Antibody variants against a Methylopumilus helix-turn-helix regulator

The target is a helix-turn-helix transcriptional regulator from Methylopumilus.

Target sequence: MLTKTKAFGRALKKIRLKKKLTQEDLSLEAQLARVYISELEYGKKTPSIETVFKLSRALNVRCSKLMDLTEEEFIK

Starting antibody Fv, numbered sequentially along each chain: VH: EVQLVQSGAEVKKPGSSVKVSCKASGKSFSRHVISWVRQAPGQGLEWMGEINLIKGTTYYAQKFQGRVTITADESTSTAYMELSSLRSEDTAVYYCARGLVSNPNILLYWGQGTLVTVSS VL: NFMLTQPHSVSESPGKTVTISCTRSSGSIDSPNVQWYQQRPGSAPTTVIYHGNQRLSGVPDRFSGSIDSSSNSASLTISGLKTEDEADYYCQSGESSSRVLVFGGGTKLTVL

Folding the sequences together gives this model.
């Protein structure tokens, strides 16, 4: 069973890979530490709203898209 | 942390060439996009071209087409910009800058600059 | 090709707010968005704002960027002005299809 934090991490990883970005690439684009991105993707950290906006902007997607995918992962 | 360290100042005669180096610190040089931007004394910033190591491509601004060559050596994590047929109006500070992967037009980190003086 | 037009100079007193404009001559200011660079005298440029309104890590939150689609312009706003903010400021944009990077002419900010 997935937590909401783990569902977010899976959604984040899916979008990042679809955009053909490494964690290091996303780190640079979002101005977030690469280790923090890894922790988010593995569900070890809960992102703030500010972090969600930074990631959505760096991935060039709406925050709503990232959250839609998060719900999809959560329902699975 | 990303650092770009450029080669030292050069004094050149008209008609010669200059090759400026830009060494990147850190990892993943093969995923770098490096742009070159120059600034003549008292003037603004002027984009010269880029090398995109992810795509294996180079692009040059039309003004410099035929005179500029941008290369890279992945083994030393170093990019180079060579400008040929130098004229006095090529006197400028030359900067390298790291572009983003998804949008290389966005320059995030800059080298310290290299002054090239062209005089007889 | 397009141009980015900035005022040649702006000045304001410490503690006050200044706004530097950047108007795009053709094509949309939003596509692609605008970057802002600071260049202190004798120094290399440093990136302040990217993607129109994102601050680079370490840039104080008194620096902000905005886009006004109706005037086809971008703005850099600096509140709580400090003397160390005295610098040249450049906006920059491009066209991804033709792979062109264009800088504005630069704005000299004086803090009196």
């Amino acid at each position: 069973m997935l937590t909401k934090t783990k569902a977010f991490g899976r959604a984040l990883k899916k979008i990042r890979l679809k955009k053909k970005l490494t964690q290091e690439d996303l780190s640079l684009e979002a101005q977030l530490a690469r280790v923090y991105i890894s922790e988010l993707e593995y569900g070890k950290k809960t992102p703030s709203i500010e972090t969600v906006f930074k990631l959505s902007r760096a991935l060039n997607v709406r925050c709503s898209k990232l959250m839609d995918l998060t719900e999809e992962e959560f329902i699975k | 942390e990303v650092q770009l360290v450029q080669s030292g100042a050069e004094v050149k005669k008209p008609g010669s060439s200059v090759k400026v180096s830009c060494k990147a610190s850190g990892k993943s040089f093969s995923r770098h996009v490096i742009s070159w931007v120059r600034q003549a004394p008292g003037q603004g910033l002027e984009w010269m071209g880029e090398i995109n190591l992810i795509k294996g491509t180079t692009y040059y601004a039309q003004k410099f087409q035929g005179r500029v060559t941008i290369t890279a050596d992945e083994s030393t994590s170093t990019a180079y910009m060579e400008l040929s047929s130098l004229r006095s109006e090529d006197t400028a500070v030359y900067y390298c800058a790291r572009g983003l992967v998804s949008n290389p037009n966005i320059l995030l980190y800059w080298g310290q600059g290299t002054l090239v003086t062209v005089s007889s | 090709n397009f141009m980015l037009t900035q005022p040649h100079s702006v000045s304001e007193s410490p503690g006050k707010t200044v706004t530097i404009s950047c108007t795009r001559s053709s094509g949309s200011i939003d596509s692609p968005n605008v970057q802002w660079y600071q260049q202190r005298p004798g120094s290399a440029p440093t990136t302040v704002i990217y993607h129109g309104n994102q601050r680079l890590s370490g840039v104080p939150d008194r620096f902000s960027g905005s886009i006004d689609s109706s005037s086809n312009s971008a703005s850099l706003t600096i509140s709580g002005l400090k003397t160390e903010d005295e610098a040249d400021y450049y906006c920059q944009s491009g066209e991804s299809s033709s792979r062109v990077l264009v800088f504005g002419g630069g704005t000299k900010l004086t803090v009196l």

All structures and mutation effects described here are computed predictions, not measurements.

Round 1 pairs VH p.Tyr109Pro in CDR-H3 with VL p.Leu56Asp in CDR-L2. The tyrosine rests against target Leu28 and the leucine against target Gln31. Predicted binding under these mutations is severely impaired, and the starting design remains the parent sequence. The variant cannot be placed reliably on the target. Proline restricts the backbone and aspartate puts a charge where a nonpolar contact was, so either could be responsible.

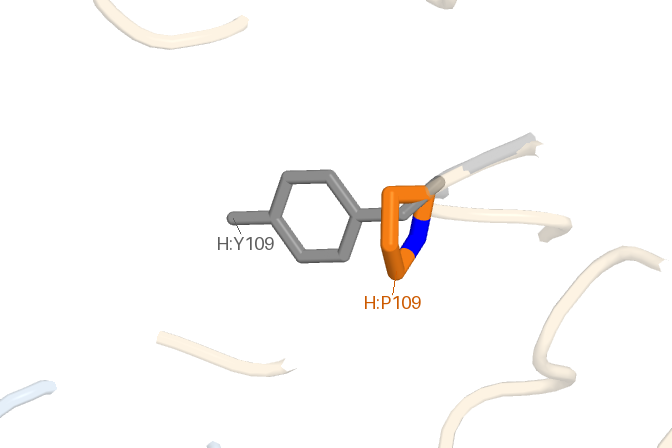
VH p.Tyr109Pro, with the old binder overlaid on the new pose, shows the old side chain in gray and the new in orange; target residues, blue in these close-ups, are too distant to be drawn. Each close-up shows one of several predicted models, with close polar atoms joined by dashes; the text follows the consensus of the predictions, so the two can differ.

Round 2 combines VH p.Arg31Lys in CDR-H1 with VH p.Ser102Phe in CDR-H3. The arginine lies against target Thr22 and forms a salt bridge with target Asp25, while the serine hydrogen-bonds to target Glu29. Compared with the parent sequence, the variant is predicted to bind far worse and is dropped. No dependable complex emerges. Lysine keeps the charge but may not reproduce arginine's reach and hydrogen bonding, and a phenyl ring may be too bulky for its site.

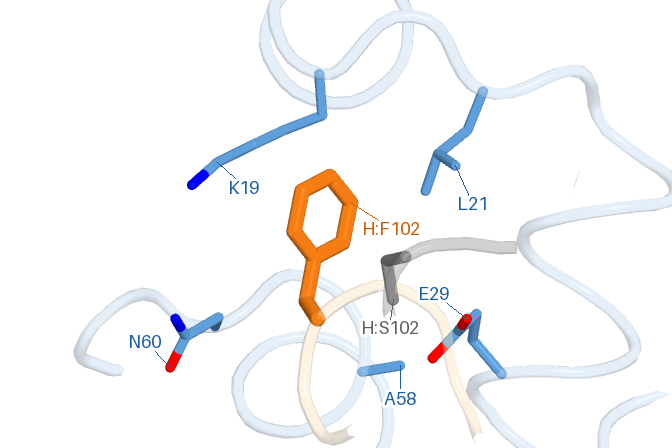
VH p.Ser102Phe is shown with target Lys19, Leu21, Glu29, Ala58 and Asn60.

Round 3 makes VL p.Pro32Ser in CDR-L1, where the proline has no consistent contact with the target. With this mutation, the antibody is expected to bind more tightly, and it becomes the parent sequence. The serine only grazes target Arg57. Around target Glu29, however, VL Tyr50 and VL His51 gain contacts, including a hydrogen bond from the histidine, while VH Val101 and VH Ser102 lose backbone hydrogen bonds. The benefit is probably indirect, with removal of the rigid proline letting neighboring loops settle differently.

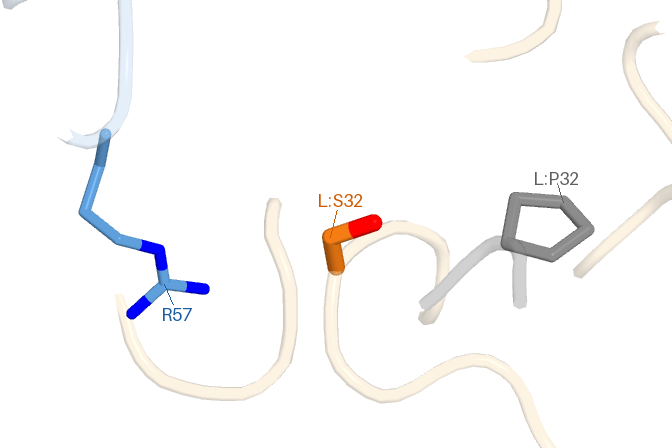
VL p.Pro32Ser appears beside target Arg57, with the old binder overlaid on the new pose.

Round 4 introduces VH p.Arg31Met and, in CDR-H3, VH p.Leu100His. The arginine now hydrogen-bonds to the backbone of target Lys20 as well as meeting Thr22 and Asp25, and the leucine touches target Leu28 and Glu29. The predicted change in binding is a large decrease, so the parent sequence stands. There is no trustworthy structure to inspect, but methionine cannot form the salt bridge, and polar histidine may be a poor partner for target Leu28.

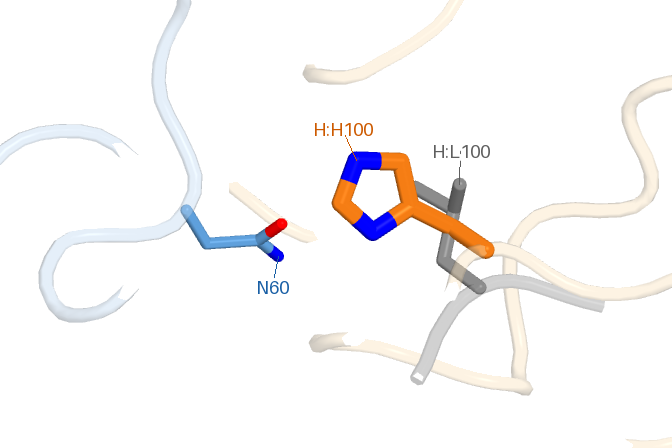
VH p.Leu100His appears with target Asn60, with the old binder overlaid on the new pose.

Round 5 changes adjacent CDR-H3 residues through VH p.Val101Ile and VH p.Ser102Leu. The valine contacts target Leu21 and Asp25, and the serine hydrogen-bonds to target Glu29. Modelled binding under this pair is greatly improved, and both mutations are carried forward. The isoleucine keeps valine's partners, while the leucine reaches target Lys19, Leu21, Glu29 and Leu59. Both make backbone hydrogen bonds to target Glu29, and the leucine adds one to target Asn60. VH Asn103 also gains bonds to target Glu29 and the Ala58 backbone, although VH Tyr109 leaves target Leu28 and VL Tyr50 leaves target Glu29. Covering a nonpolar patch while securing the loop backbone plausibly explains the gain, but neither mutation can be credited alone.

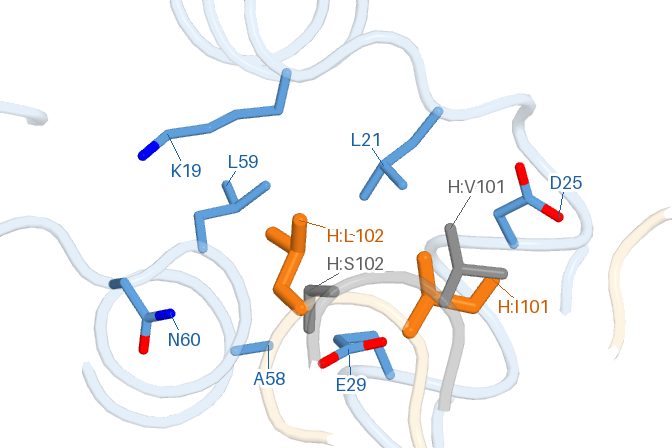
VH p.Ser102Leu and VH p.Val101Ile are shown with target Lys19, Leu21, Asp25, Glu29, Ala58, Leu59 and Asn60.

Round 6 tests VH p.Ile101Lys with VH p.Asn103Met. The isoleucine sits against target Leu21 and Asp25, and the asparagine hydrogen-bonds to target Glu29, Asn60 and the Ala58 backbone. Set against the parent sequence, this variant has far worse computed binding and is discarded. Its position on the target is uncertain. Lysine may bring a charge too close to target Leu21, and methionine lacks the amide that supplies asparagine's side-chain bonds.

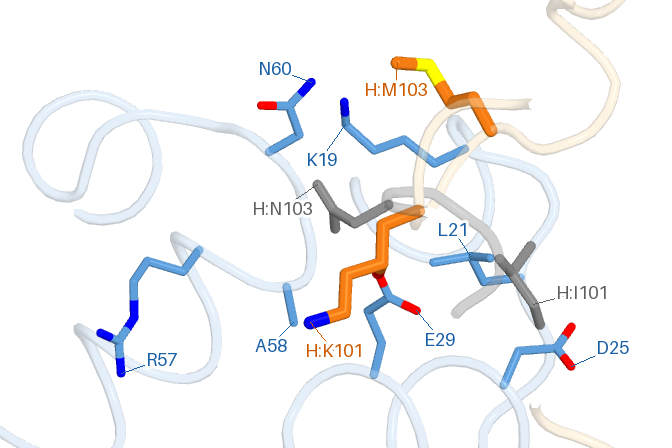
VH p.Ile101Lys and VH p.Asn103Met are shown with target Lys19, Leu21, Asp25, Glu29, Arg57, Ala58 and Asn60.

Round 7 makes VH p.Ile101Leu alone, exchanging the residue beside target Leu21 and Asp25 for its isomer. This antibody is predicted to bind more loosely, so isoleucine stays. Leucine retains both contacts and the backbone bond to target Glu29, while VH Leu108 loses its contact with target Gln31. The local contacts do not explain the decline. Branching at the beta carbon, which isoleucine shares with valine, may help shape the loop.

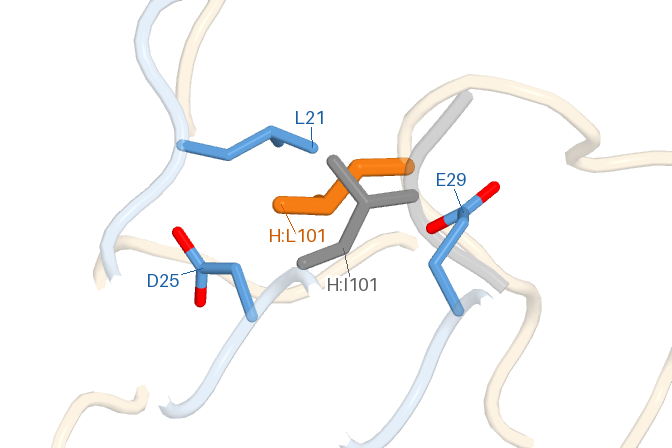
VH p.Ile101Leu is shown with target Leu21, Asp25 and Glu29.

Round 8 tries VH p.Ile101Glu at the same site, next to target Leu21, Asp25 and Glu29. The computed change in binding is a steep decrease, and the mutation is rejected. No reliable binding arrangement is found. Repulsion is a likely cause, since the new carboxylate would face acidic target side chains.

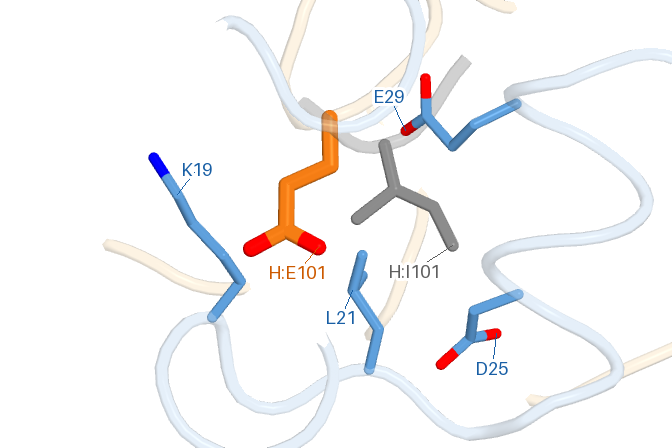
VH p.Ile101Glu is shown with target Lys19, Leu21, Asp25 and Glu29.

Round 9 joins VH p.Ile101Trp to VL p.His51Phe in CDR-L2. The isoleucine meets target Leu21, Asp25 and Glu29, while the histidine lies against target Arg57 and makes a backbone hydrogen bond to it. Predicted binding under these mutations is badly impaired, and neither is kept. The modelled complex is too uncertain to read. Tryptophan may crowd a site suited to a smaller residue, though losing histidine's polar ring could also matter.

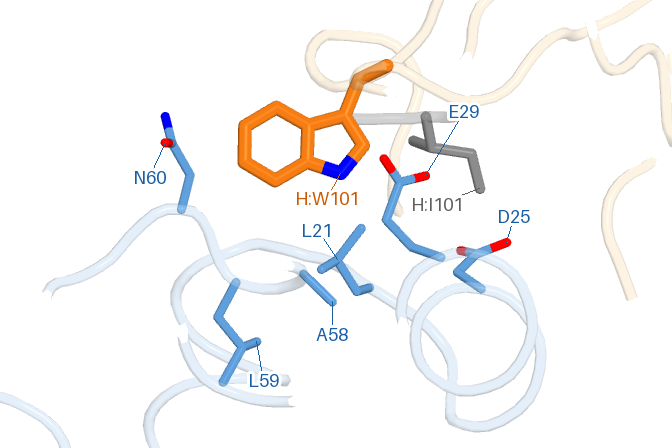
VH p.Ile101Trp is shown with target Leu21, Asp25, Glu29, Ala58, Leu59 and Asn60.

Round 10 makes VH p.Asn103Ser, shortening the residue that bonds to target Glu29, Ala58 and Asn60. Relative to the parent sequence, its predicted binding is worse, so asparagine remains. Serine loses those hydrogen bonds and only brushes target Glu29. Polarity alone seems insufficient here: the longer amide can donate and accept bonds across a span that a hydroxyl cannot cover.

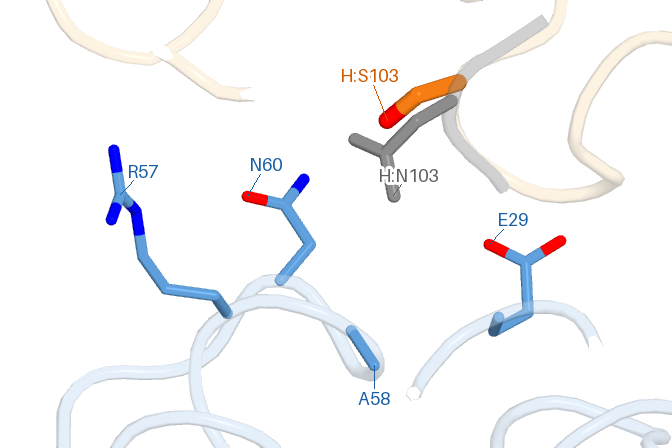
VH p.Asn103Ser is shown with target Glu29, Arg57, Ala58 and Asn60.

Round 11 makes VL p.Tyr50Phe, removing the hydroxyl from a framework residue that leans on target Gln31. The resulting antibody is expected to bind more tightly and becomes the parent sequence. The ring still meets target Gln31, and VL Gln54 in CDR-L2 gains a hydrogen bond to the target Ala30 backbone and a contact with target Lys54. The tyrosine's bond to target Glu29 has been absent since round 5, so shedding a possibly unpaired hydroxyl may allow a closer fit.

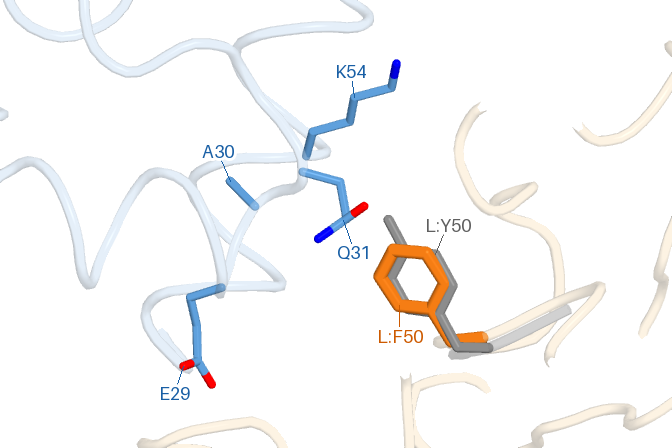
VL p.Tyr50Phe is shown with target Glu29, Ala30, Gln31 and Lys54.

Round 12 combines VH p.Gly99Ala in CDR-H3 with VL p.Ser31Trp in CDR-L1. The glycine just reaches target Leu28, and the serine has no persistent target partner. The predicted change in binding is an increase, and both mutations enter the parent sequence. Alanine remains in marginal contact, whereas tryptophan lies against target Arg57. VH Tyr109 gains a hydrogen bond to target Gln31, and VH Ile101 loses contact with target Leu21. Aromatic rings pair well with arginine, and alanine may stiffen the loop, so either could contribute.

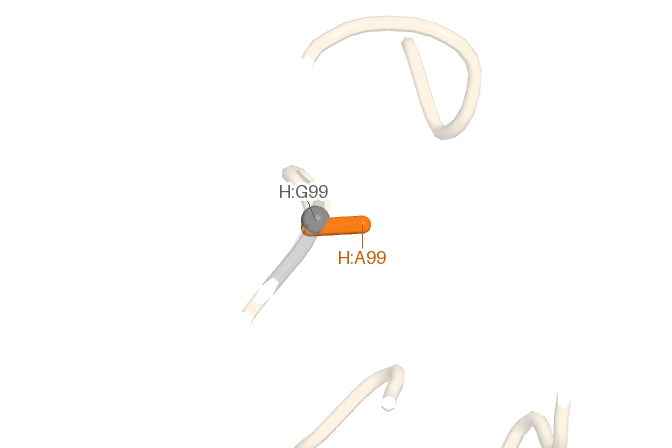
VH p.Gly99Ala is shown with no target residue near enough to draw.

Round 13 restores two serines through VH p.Leu102Ser and VL p.Trp31Ser. The leucine covers target Lys19, Leu21, Glu29 and Leu59, and the tryptophan contacts target Arg57. Modelled binding under these reversions is strongly impaired, leaving the parent sequence unchanged. VH Ser102 hydrogen-bonds to target Glu29 but provides none of leucine's packing, and VL Ser31 has no steady partner. VH Asn103 loses its bonds to target Glu29 and Ala58. Renewed contacts from VH Tyr109 to target Leu28 and VL Ser57 to target Gln31 evidently do not compensate. The symmetry with round 5 suggests a major role for VH Leu102, although neither round isolates it.

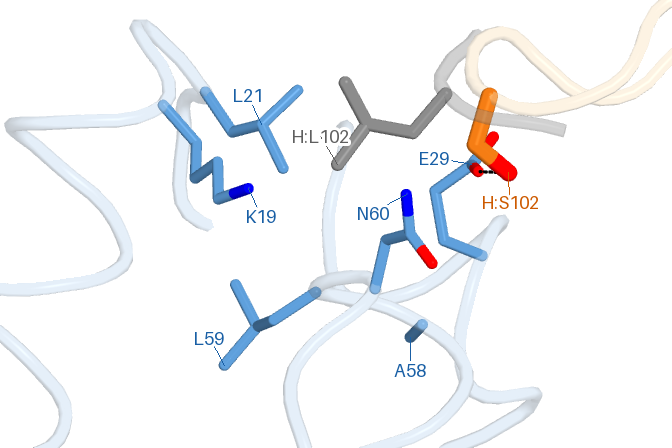
VH p.Leu102Ser is shown with target Lys19, Leu21, Glu29, Ala58, Leu59 and Asn60.

Round 14 makes VL p.Trp31Asp, replacing the ring beside target Arg57. Compared with the parent sequence, predicted binding is about equivalent, and tryptophan is retained. Aspartate forms a salt bridge with the same arginine. Charge pairing may substitute for aromatic contact, or this position may simply contribute little.

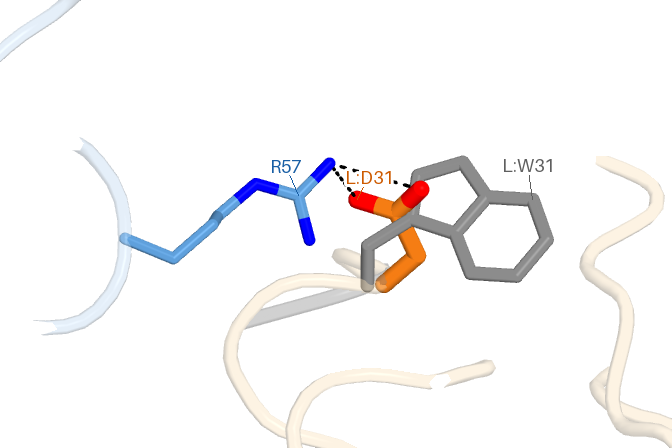
VL p.Trp31Asp is shown with target Arg57.

Round 15 pairs VH p.Ala99Val with VH p.Leu102Ile. The alanine skims target Leu28, while the leucine contacts target Lys19, Leu21, Glu29, Leu59 and Asn60. With these mutations, the antibody is expected to bind more loosely, and neither is adopted. Valine still only skims target Leu28, and isoleucine misses target Leu59 and the backbone bond to Asn60. VH Asn103 trades its bond to target Asn60 for one to the target Arg57 backbone. Leucine's shape may fit this patch better, though the extra bulk at VH position 99 could also be at fault.

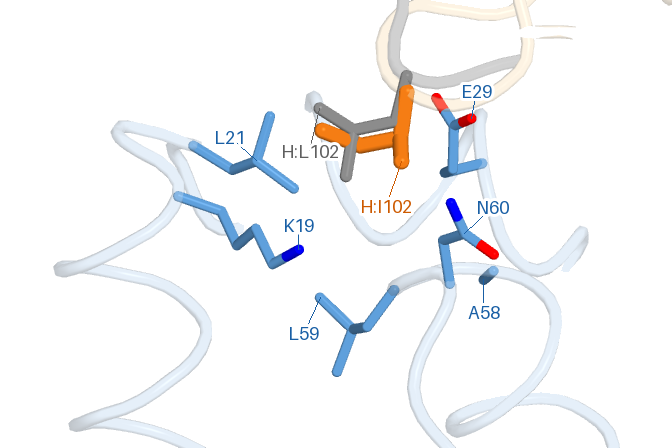
VH p.Leu102Ile is shown with target Lys19, Leu21, Glu29, Ala58, Leu59 and Asn60.

The best design overall is that of round 12, predicted to bind far better than the start and with a confidently modelled interface. It carries p.Gly99Ala, p.Val101Ile and p.Ser102Leu in VH, and p.Ser31Trp, p.Pro32Ser and p.Tyr50Phe in VL.

Its sequence is: VH: EVQLVQSGAEVKKPGSSVKVSCKASGKSFSRHVISWVRQAPGQGLEWMGEINLIKGTTYYAQKFQGRVTITADESTSTAYMELSSLRSEDTAVYYCARALILNPNILLYWGQGTLVTVSS VL: NFMLTQPHSVSESPGKTVTISCTRSSGSIDWSNVQWYQQRPGSAPTTVIFHGNQRLSGVPDRFSGSIDSSSNSASLTISGLKTEDEADYYCQSGESSSRVLVFGGGTKLTVL

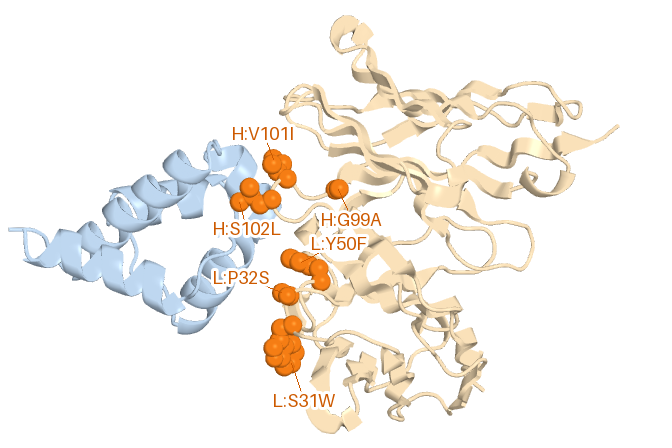
The whole final complex shows the target in pale blue and the binder in pale orange, with side chains that differ from the start as orange spheres.

Against this target, the predictions favor a CDR-H3 that combines aliphatic packing with hydrogen bonds around target Glu29. That means VH Leu100 against target Leu28, beta-branched VH Ile101 beside target Asp25, VH Leu102 reaching target Leu21 and Leu59, and the amide of VH Asn103 linking target Glu29, Ala58 and Asn60. The favored designs also keep VH Arg31 paired with target Asp25, although it is never changed alone. In VL, the predictions prefer phenylalanine to tyrosine at position 50, against target Gln31, and serine to proline at 32, while accepting either tryptophan or aspartate at 31, opposite target Arg57.

They disfavor glutamate or leucine at VH position 101 and serine at VH position 103. On the less direct evidence of paired mutations, they also argue against lysine or tryptophan at VH 101, serine, phenylalanine or isoleucine at VH 102, histidine at VH 100, proline at VH 109 and aspartate at VL 56.